# Side-chain swaps in a minibinder for nucleoid-associated protein DDZ13_03340

The target was the bacterial nucleoid-associated protein DDZ13_03340.

Target sequence: MAGVGKLLKQAQKMQKQMEAIQEELAETILEVSSGGGAITIKINGQGDMQSIKIDPEFLKEDAEFVEETLLAAVQEASAKAKETSEEAMSAVSGGMGGFPGLM

Starting binder sequence: SAFTEYFREATKVYIELLRALRRVEEAIERGGTEELERDRREMLEVIRNFGRIIARLIRHGPPGLAEEFIEAMRRAQ

Co-folded model of the target and the binder:
């Protein structure tokens, strides 16, 4: 069919660009801390939690306080990963001088 | 935004792929060739992979992109 090969190449280029960004995000490690350093979380750019470290002395606090501090740390980690992902996606859009309007 | 423009271009490419697939399938029914069958197989794989890209753009983008994609797909039907 006329034009199918060109359409496929164009779509595949865009696909490879996005896959490369997703791989870079998976390898990007972000760190957040809460409770004055009592809780440290590592999360990647895709939003996958890598580790949670809690100071053993903080675990002696009231359970509800520990849980609230941990939830805050998780929420901050997720927000940071989302921000990083959005920035990476925006950079791809800014660098797509060769991404034509197909329609 | 640049992110939203990229999402809209990806949506347009996806719709064009679906339209082109329909044309290839119609051509196969009229007299298939090995080239047409190869085009069909390649298009199906690219369409599947593009669906994953669109899902990731919706997940990582601002609110409302899922609704925008659904509306674009409805208009293309």
């Amino acid at each position: 069919m006329a034009g199918v090969g060109k359409l496929l190449k164009q779509a595949q280029k865009m696909q490879k660009q996005m896959e490369a960004i997703q791989e870079e995000l998976a390898e990007t490690i972000l760190e957040v801390s809460s409770g004055g350093g009592a809780i440290t979380i590592k999360i990647n750019g895709q939003g996958d939690m890598q580790s949670i470290k809690i100071d053993p002395e903080f675990l002696k606090e009231d359970a509800e306080f520990v849980e609230e501090t941990l939830l805050a740390a998780v929420q901050e980690a997720s927000a940071k990963a989302k921000e990083t992902s959005e920035e990476a996606m925006s950079a791809v859009s800014g660098g797509m001088g060769g991404f034509p309007g197909l329609m | 935004s640049a992110f939203t423009e990229y999402f809209r271009e990806a949506t347009k490419v996806y719709i064009e792929l679906l339209r082109a697939l329909r044309r290839v399938e119609e051509a196969i029914e009229r007299g298939g060739t090995e080239e047409l069958e190869r085009d069909r197989r390649e298009m199906l794989e690219v369409i599947r992979n593009f669906g994953r890209i669109i899902a990731r753009l919706i997940r990582h983008g601002p609110p409302g992109l899922a609704e925008e994609f659904i509306e674009a797909m409805r208009r293309a039907q």

Every structure and binding outcome described here came from computational prediction, and none was measured.

## 1. Phe50Val

Phe50Val, in the binder's second helix, was predicted to be probably indistinguishable from the starting design, which remained the baseline. Phenylalanine had rested against target Ala11 and Met14, whereas the shorter valine reached only Ala11. Nearby, binder Ile53 picked up target Met14 and binder Asn49 formed a hydrogen bond to target Gln15, although some packing was lost elsewhere. The neighbours may have compensated for the missing ring.

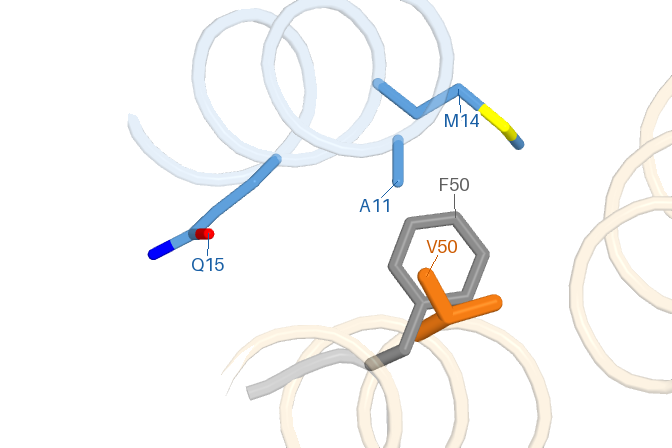
Phe50Val, with the old side chain in gray, the new one in orange, and target Ala11, Met14 and Gln15 in blue. In every panel, a dashed line is a polar contact in that particular model; the text goes by what most predictions agree on, which may be fewer bonds.

## 2. Val24Phe

The Val24Phe mutant was compared with the baseline, and its modelled binding was judged far worse. Valine, in the first helix, had lain against target Met1. With phenylalanine there, the binder could not be placed reliably on the target. The ring may have been too bulky for the site, and the swap was dropped.

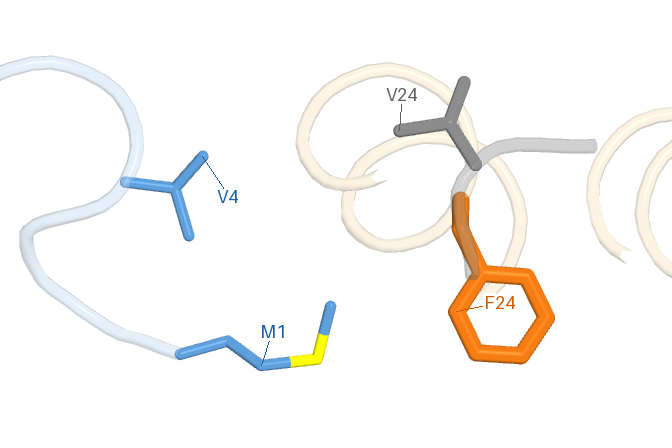
Val24Phe beside target Met1 and Val4.

## 3. Tyr6Arg

The predicted affinity conferred by Tyr6Arg roughly equalled that of the baseline, which was retained. From the first helix, tyrosine had touched target Met14, Met18, Val92 and Ser93. Arginine met target Met89 and Met96 instead. Its long aliphatic stem can lie along methionine, so one set of contacts plausibly replaced another.

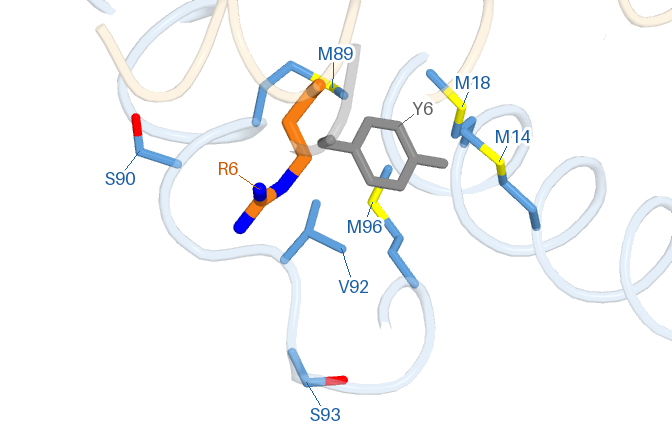
Tyr6Arg among target Met14, Met18, Met89, Val92, Ser93 and Met96.

## 4. Tyr6Phe

Tyr6Phe emerged from the calculations as probably level with the baseline and was not adopted. Without its hydroxyl, the ring kept target Met14 and Met18 but exchanged Val92 and Ser93 for Phe99. Together with the arginine mutant, this suggested that the methionine-rich patch could accommodate several kinds of large side chain.

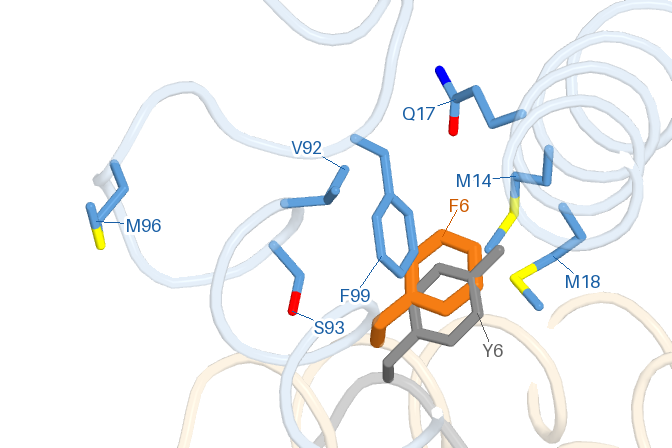
Tyr6Phe among target Met14, Met18, Val92, Ser93 and Phe99.

## 5. Ala2Asn

Set against the baseline, the Ala2Asn mutant was judged equivalent in predicted binding and was left aside. This loop residue hydrogen-bonded to target Ser93 through its backbone, and the bond survived the change of side chain. Asparagine added a contact with target Ser90, while binder Asp39 lost its contact with target Val4.

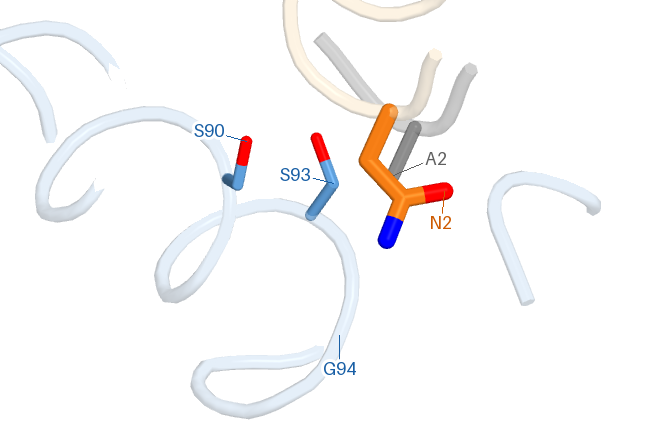
Ala2Asn near target Ser90, Ser93 and Gly94.

## 6. Val13Ser

The computed affinity of Val13Ser trailed far behind that of the baseline, and the swap was discarded. Valine in the first helix had sat against target Ala11, but the serine mutant gave no dependable bound arrangement. A small polar side chain probably could not replace the nonpolar surface that valine offered to the alanine methyl group.

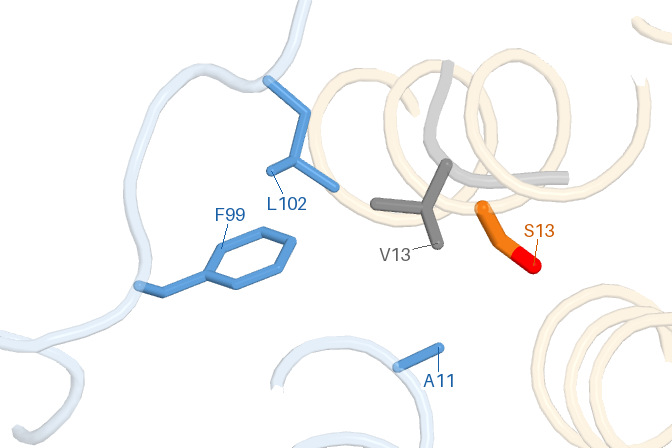
Val13Ser laid onto the baseline's pose, with target Ala11, Phe99 and Leu102.

## 7. Met43Leu

Met43Leu was flagged by the prediction as probably tighter than the baseline. At this second-helix position, both side chains contacted target Val4 and Leu8, and the mutant also brought binder Glu42 against target Leu8. Leucine is branched and less flexible than methionine, so it may have fitted the same aliphatic patch at a smaller cost in mobility. This mutant became the baseline.

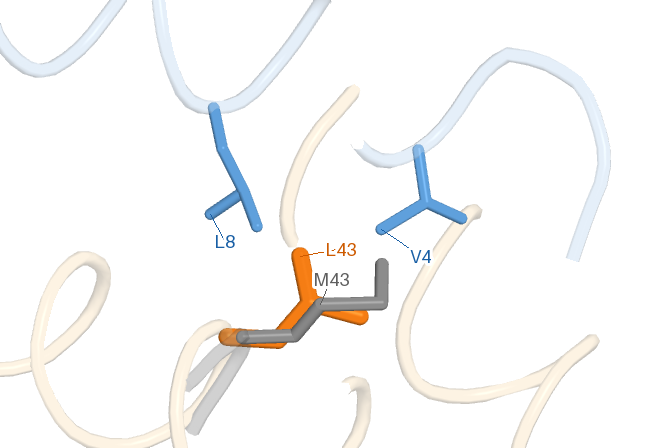
Met43Leu beside target Val4 and Leu8.

## 8. Glu35Asp

The Glu35Asp mutant was assessed against the new baseline, and its computed binding was equivalent. Glutamate in the second helix had hydrogen-bonded to the backbone of target Met1. Aspartate, one methylene shorter, made no lasting target contact, and binder Ala2 and Phe3 also lost some packing. The hydrogen bond apparently contributed little. The baseline stayed as it was.

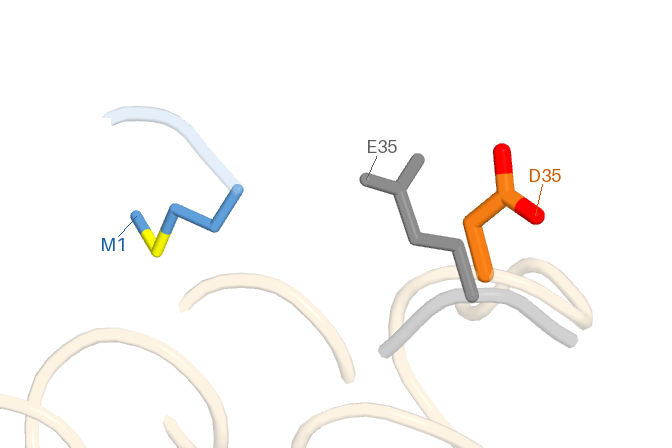
Glu35Asp near target Met1.

## 9. Val46Ala

The affinity expected of Val46Ala about matched that of the baseline, so valine stayed. From the second helix it had covered target Leu8 and Gln12, whereas alanine only grazed Leu8. Elsewhere, binder Glu9 gained a contact with target Met14 and binder His60 lost one with target Gln46. Valine's extra bulk seemed dispensable here.

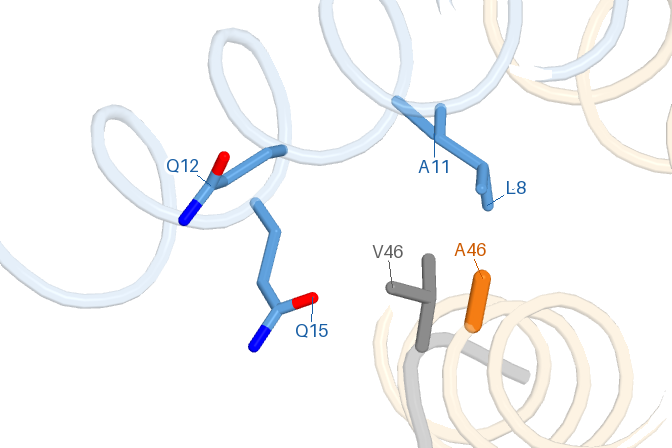
Val46Ala with target Leu8, Ala11, Gln12 and Gln15.

## 10. Arg59Lys

Arg59Lys was predicted to be probably no tighter or looser than the baseline and was not carried forward. Arginine, late in the second helix, had formed a salt bridge with target Asp48. Lysine kept the charge but lost the pairing and merely brushed target Lys82, while binder Gly61 lost its backbone hydrogen bond to that residue. These polar links may have been worth little because water competes for the same groups.

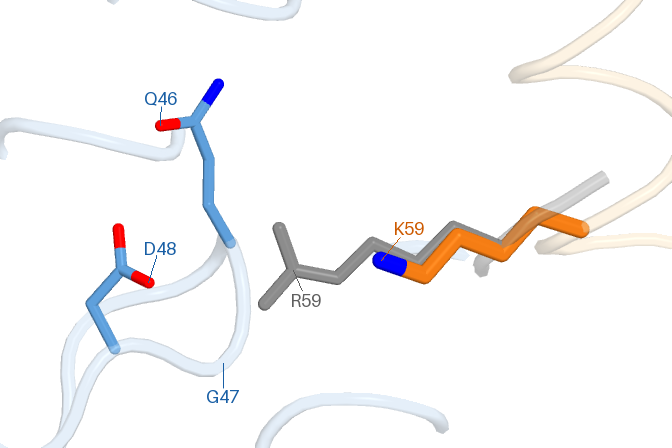
Arg59Lys near target Gln46, Gly47 and Asp48.

## 11. Glu35Phe

When the Glu35Phe mutant was weighed against the baseline, its modelled binding came out about the same, and glutamate was kept. The hydrogen bond to the backbone of target Met1 disappeared and the ring found no stable partner on the target, although binder Glu9 gained a contact with target Met14. As with aspartate, the result implied that little depended on this side chain.

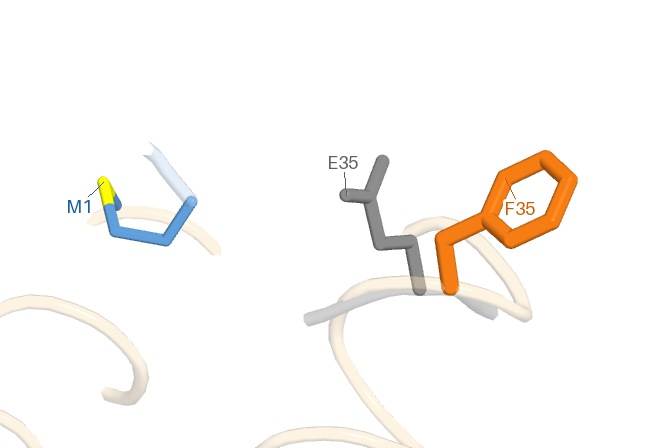
Glu35Phe near target Met1.

## 12. Arg56Tyr

The predicted affinity conferred by Arg56Tyr exceeded that of the baseline. Arginine in the second helix had touched and hydrogen-bonded to target Gln22. Tyrosine lay against target Met18, Gln22 and Gln46, and hydrogen-bonded to the last of these. A ring tipped with a hydroxyl plausibly suited this mixture of methionine and amide side chains.

Binder Ala2 and Phe3 also gained contacts with target Met89 and Ser85, respectively, and binder Tyr6 formed a hydrogen bond to the backbone of target Met14. The bond from binder Gly61 to target Lys82 was lost. The swap joined Met43Leu in the baseline.

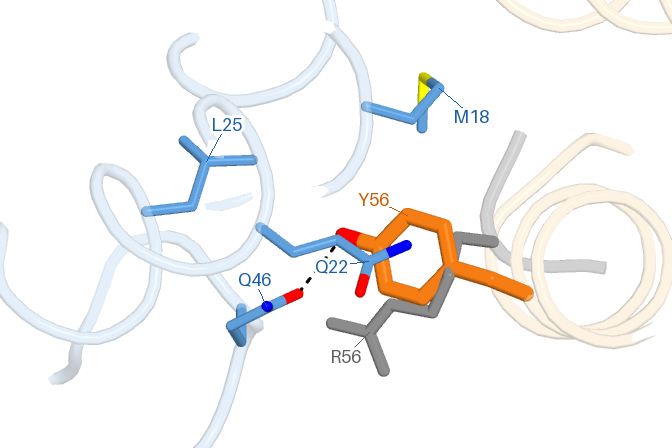
Arg56Tyr among target Met18, Gln22, Leu25 and Gln46.

## 13. Ala10Glu

Ala10Glu was modelled as probably looser than the baseline and was rejected. Alanine in the first helix had only skimmed target Met14. Glutamate made fuller contact with it, but binder Tyr6 lost both its packing and its hydrogen bond there, along with its contact with target Val92. The larger, charged side chain seemed to have displaced a neighbour better suited to that nonpolar surface.

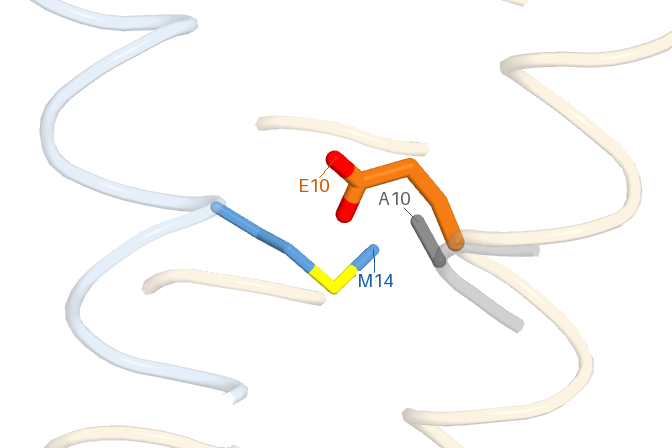
Ala10Glu beside target Met14.

## 14. Val46Ala

Val46Ala was tested again, now against the baseline containing Arg56Tyr, and its predicted binding was judged equivalent. Valine's contacts with target Leu8 and Gln12 once more shrank to a glancing touch on Leu8, this time with no changes elsewhere. That strengthened the inference that these contacts mattered little. Valine was retained.

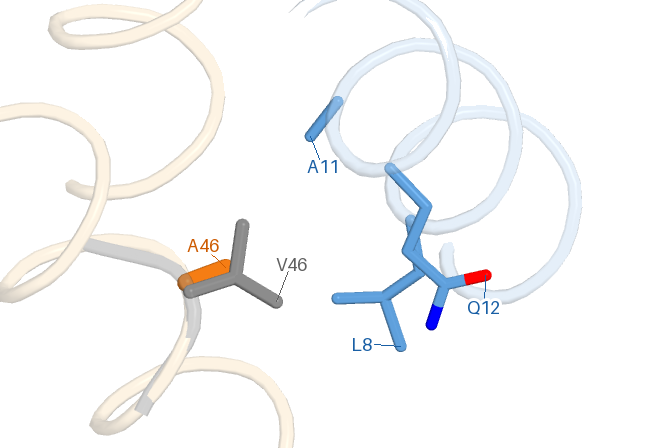
Val46Ala with target Leu8, Ala11 and Gln12.

## 15. Glu5Pro

The computed affinity of Glu5Pro surpassed that of the baseline. Glutamate and proline each made only marginal contact with target Ser93, so their own contacts did not explain the gain. Nearby, binder Ser1 acquired a hydrogen bond to target Glu86, and the backbone of binder Ala2 gained one to target Ser93. Proline is often tolerated in the opening turn of a helix, as here, and its rigidity may have steadied the binder's N-terminus. The swap entered the baseline.

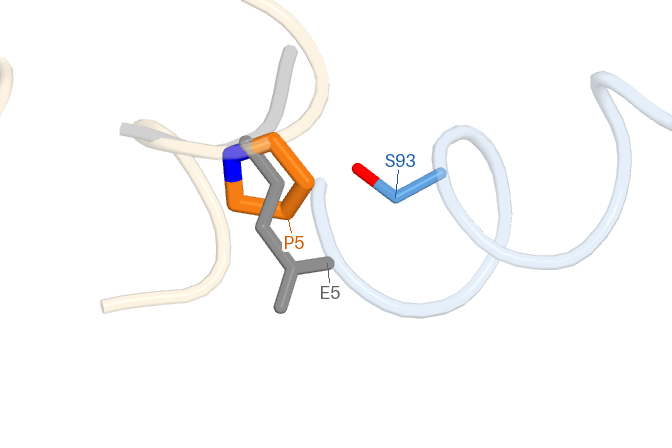
Glu5Pro near target Ser93.

## 16. Leu36Val

Leu36Val was predicted to be probably far looser than the baseline and was not kept. Leucine in the second helix had rested on target Met1, and no trustworthy complex emerged with valine. Being shorter and less favourable in helices, valine may have fallen short of the methionine or disturbed the binder's own packing.

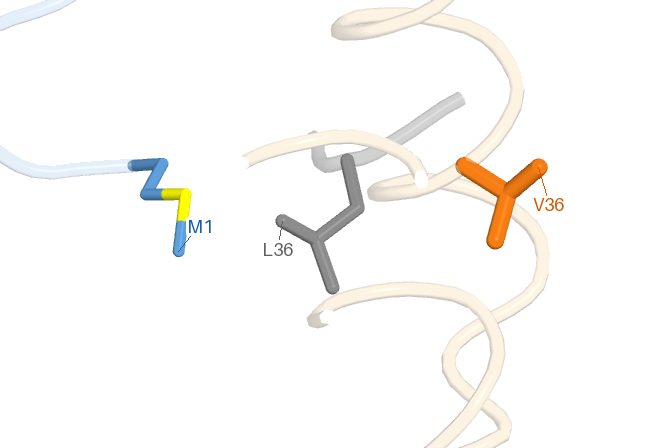
Leu36Val laid onto the baseline's pose, with target Met1.

## The resulting design and the target's preferences

The best design carried Glu5Pro + Met43Leu + Arg56Tyr. Its predicted binding was far better than that of the starting design, and its interface was modelled with confidence.

Final binder sequence: SAFTPYFREATKVYIELLRALRRVEEAIERGGTEELERDRRELLEVIRNFGRIIAYLIRHGPPGLAEEFIEAMRRAQ

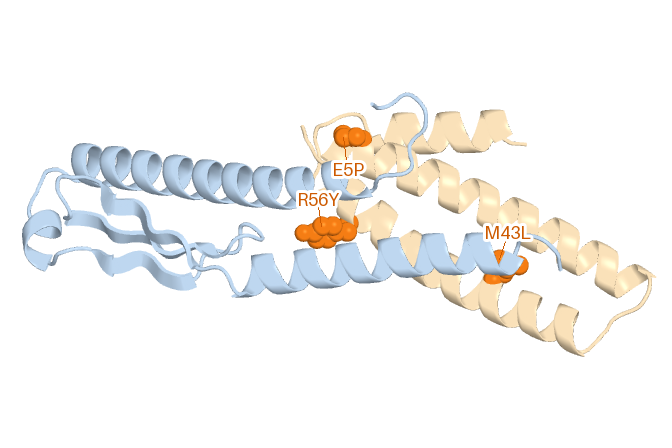
The whole final complex, with the target in pale blue, the binder in pale orange and the side chains that differ from the start as orange spheres.

The predictions favoured two binder helices presenting a largely nonpolar face to the target, from its Met1 through Val4, Leu7, Leu8 and Ala11 to Met14 and Met18. The most sensitive binder positions tested were Val13, facing target Ala11, and Val24 and Leu36, both facing target Met1. Each appeared to need an aliphatic side chain of suitable size, although only one alternative was tried at each.

Modelled binding improved with leucine at binder position 43, against target Val4 and Leu8, and with tyrosine at position 56, where packing could be combined with a hydrogen bond to target Gln46. It also improved with proline at binder position 5, perhaps by ordering the adjoining loop. Binder positions 2, 6, 35, 46, 50 and 59 accepted the swaps tried without clear gain or loss, even when a hydrogen bond or salt bridge disappeared.

On the binder, the predictions disfavoured a small polar residue at position 13, an aromatic ring at 24, a shorter branched residue at 36, and a larger acidic residue in place of Ala10 beside target Met14.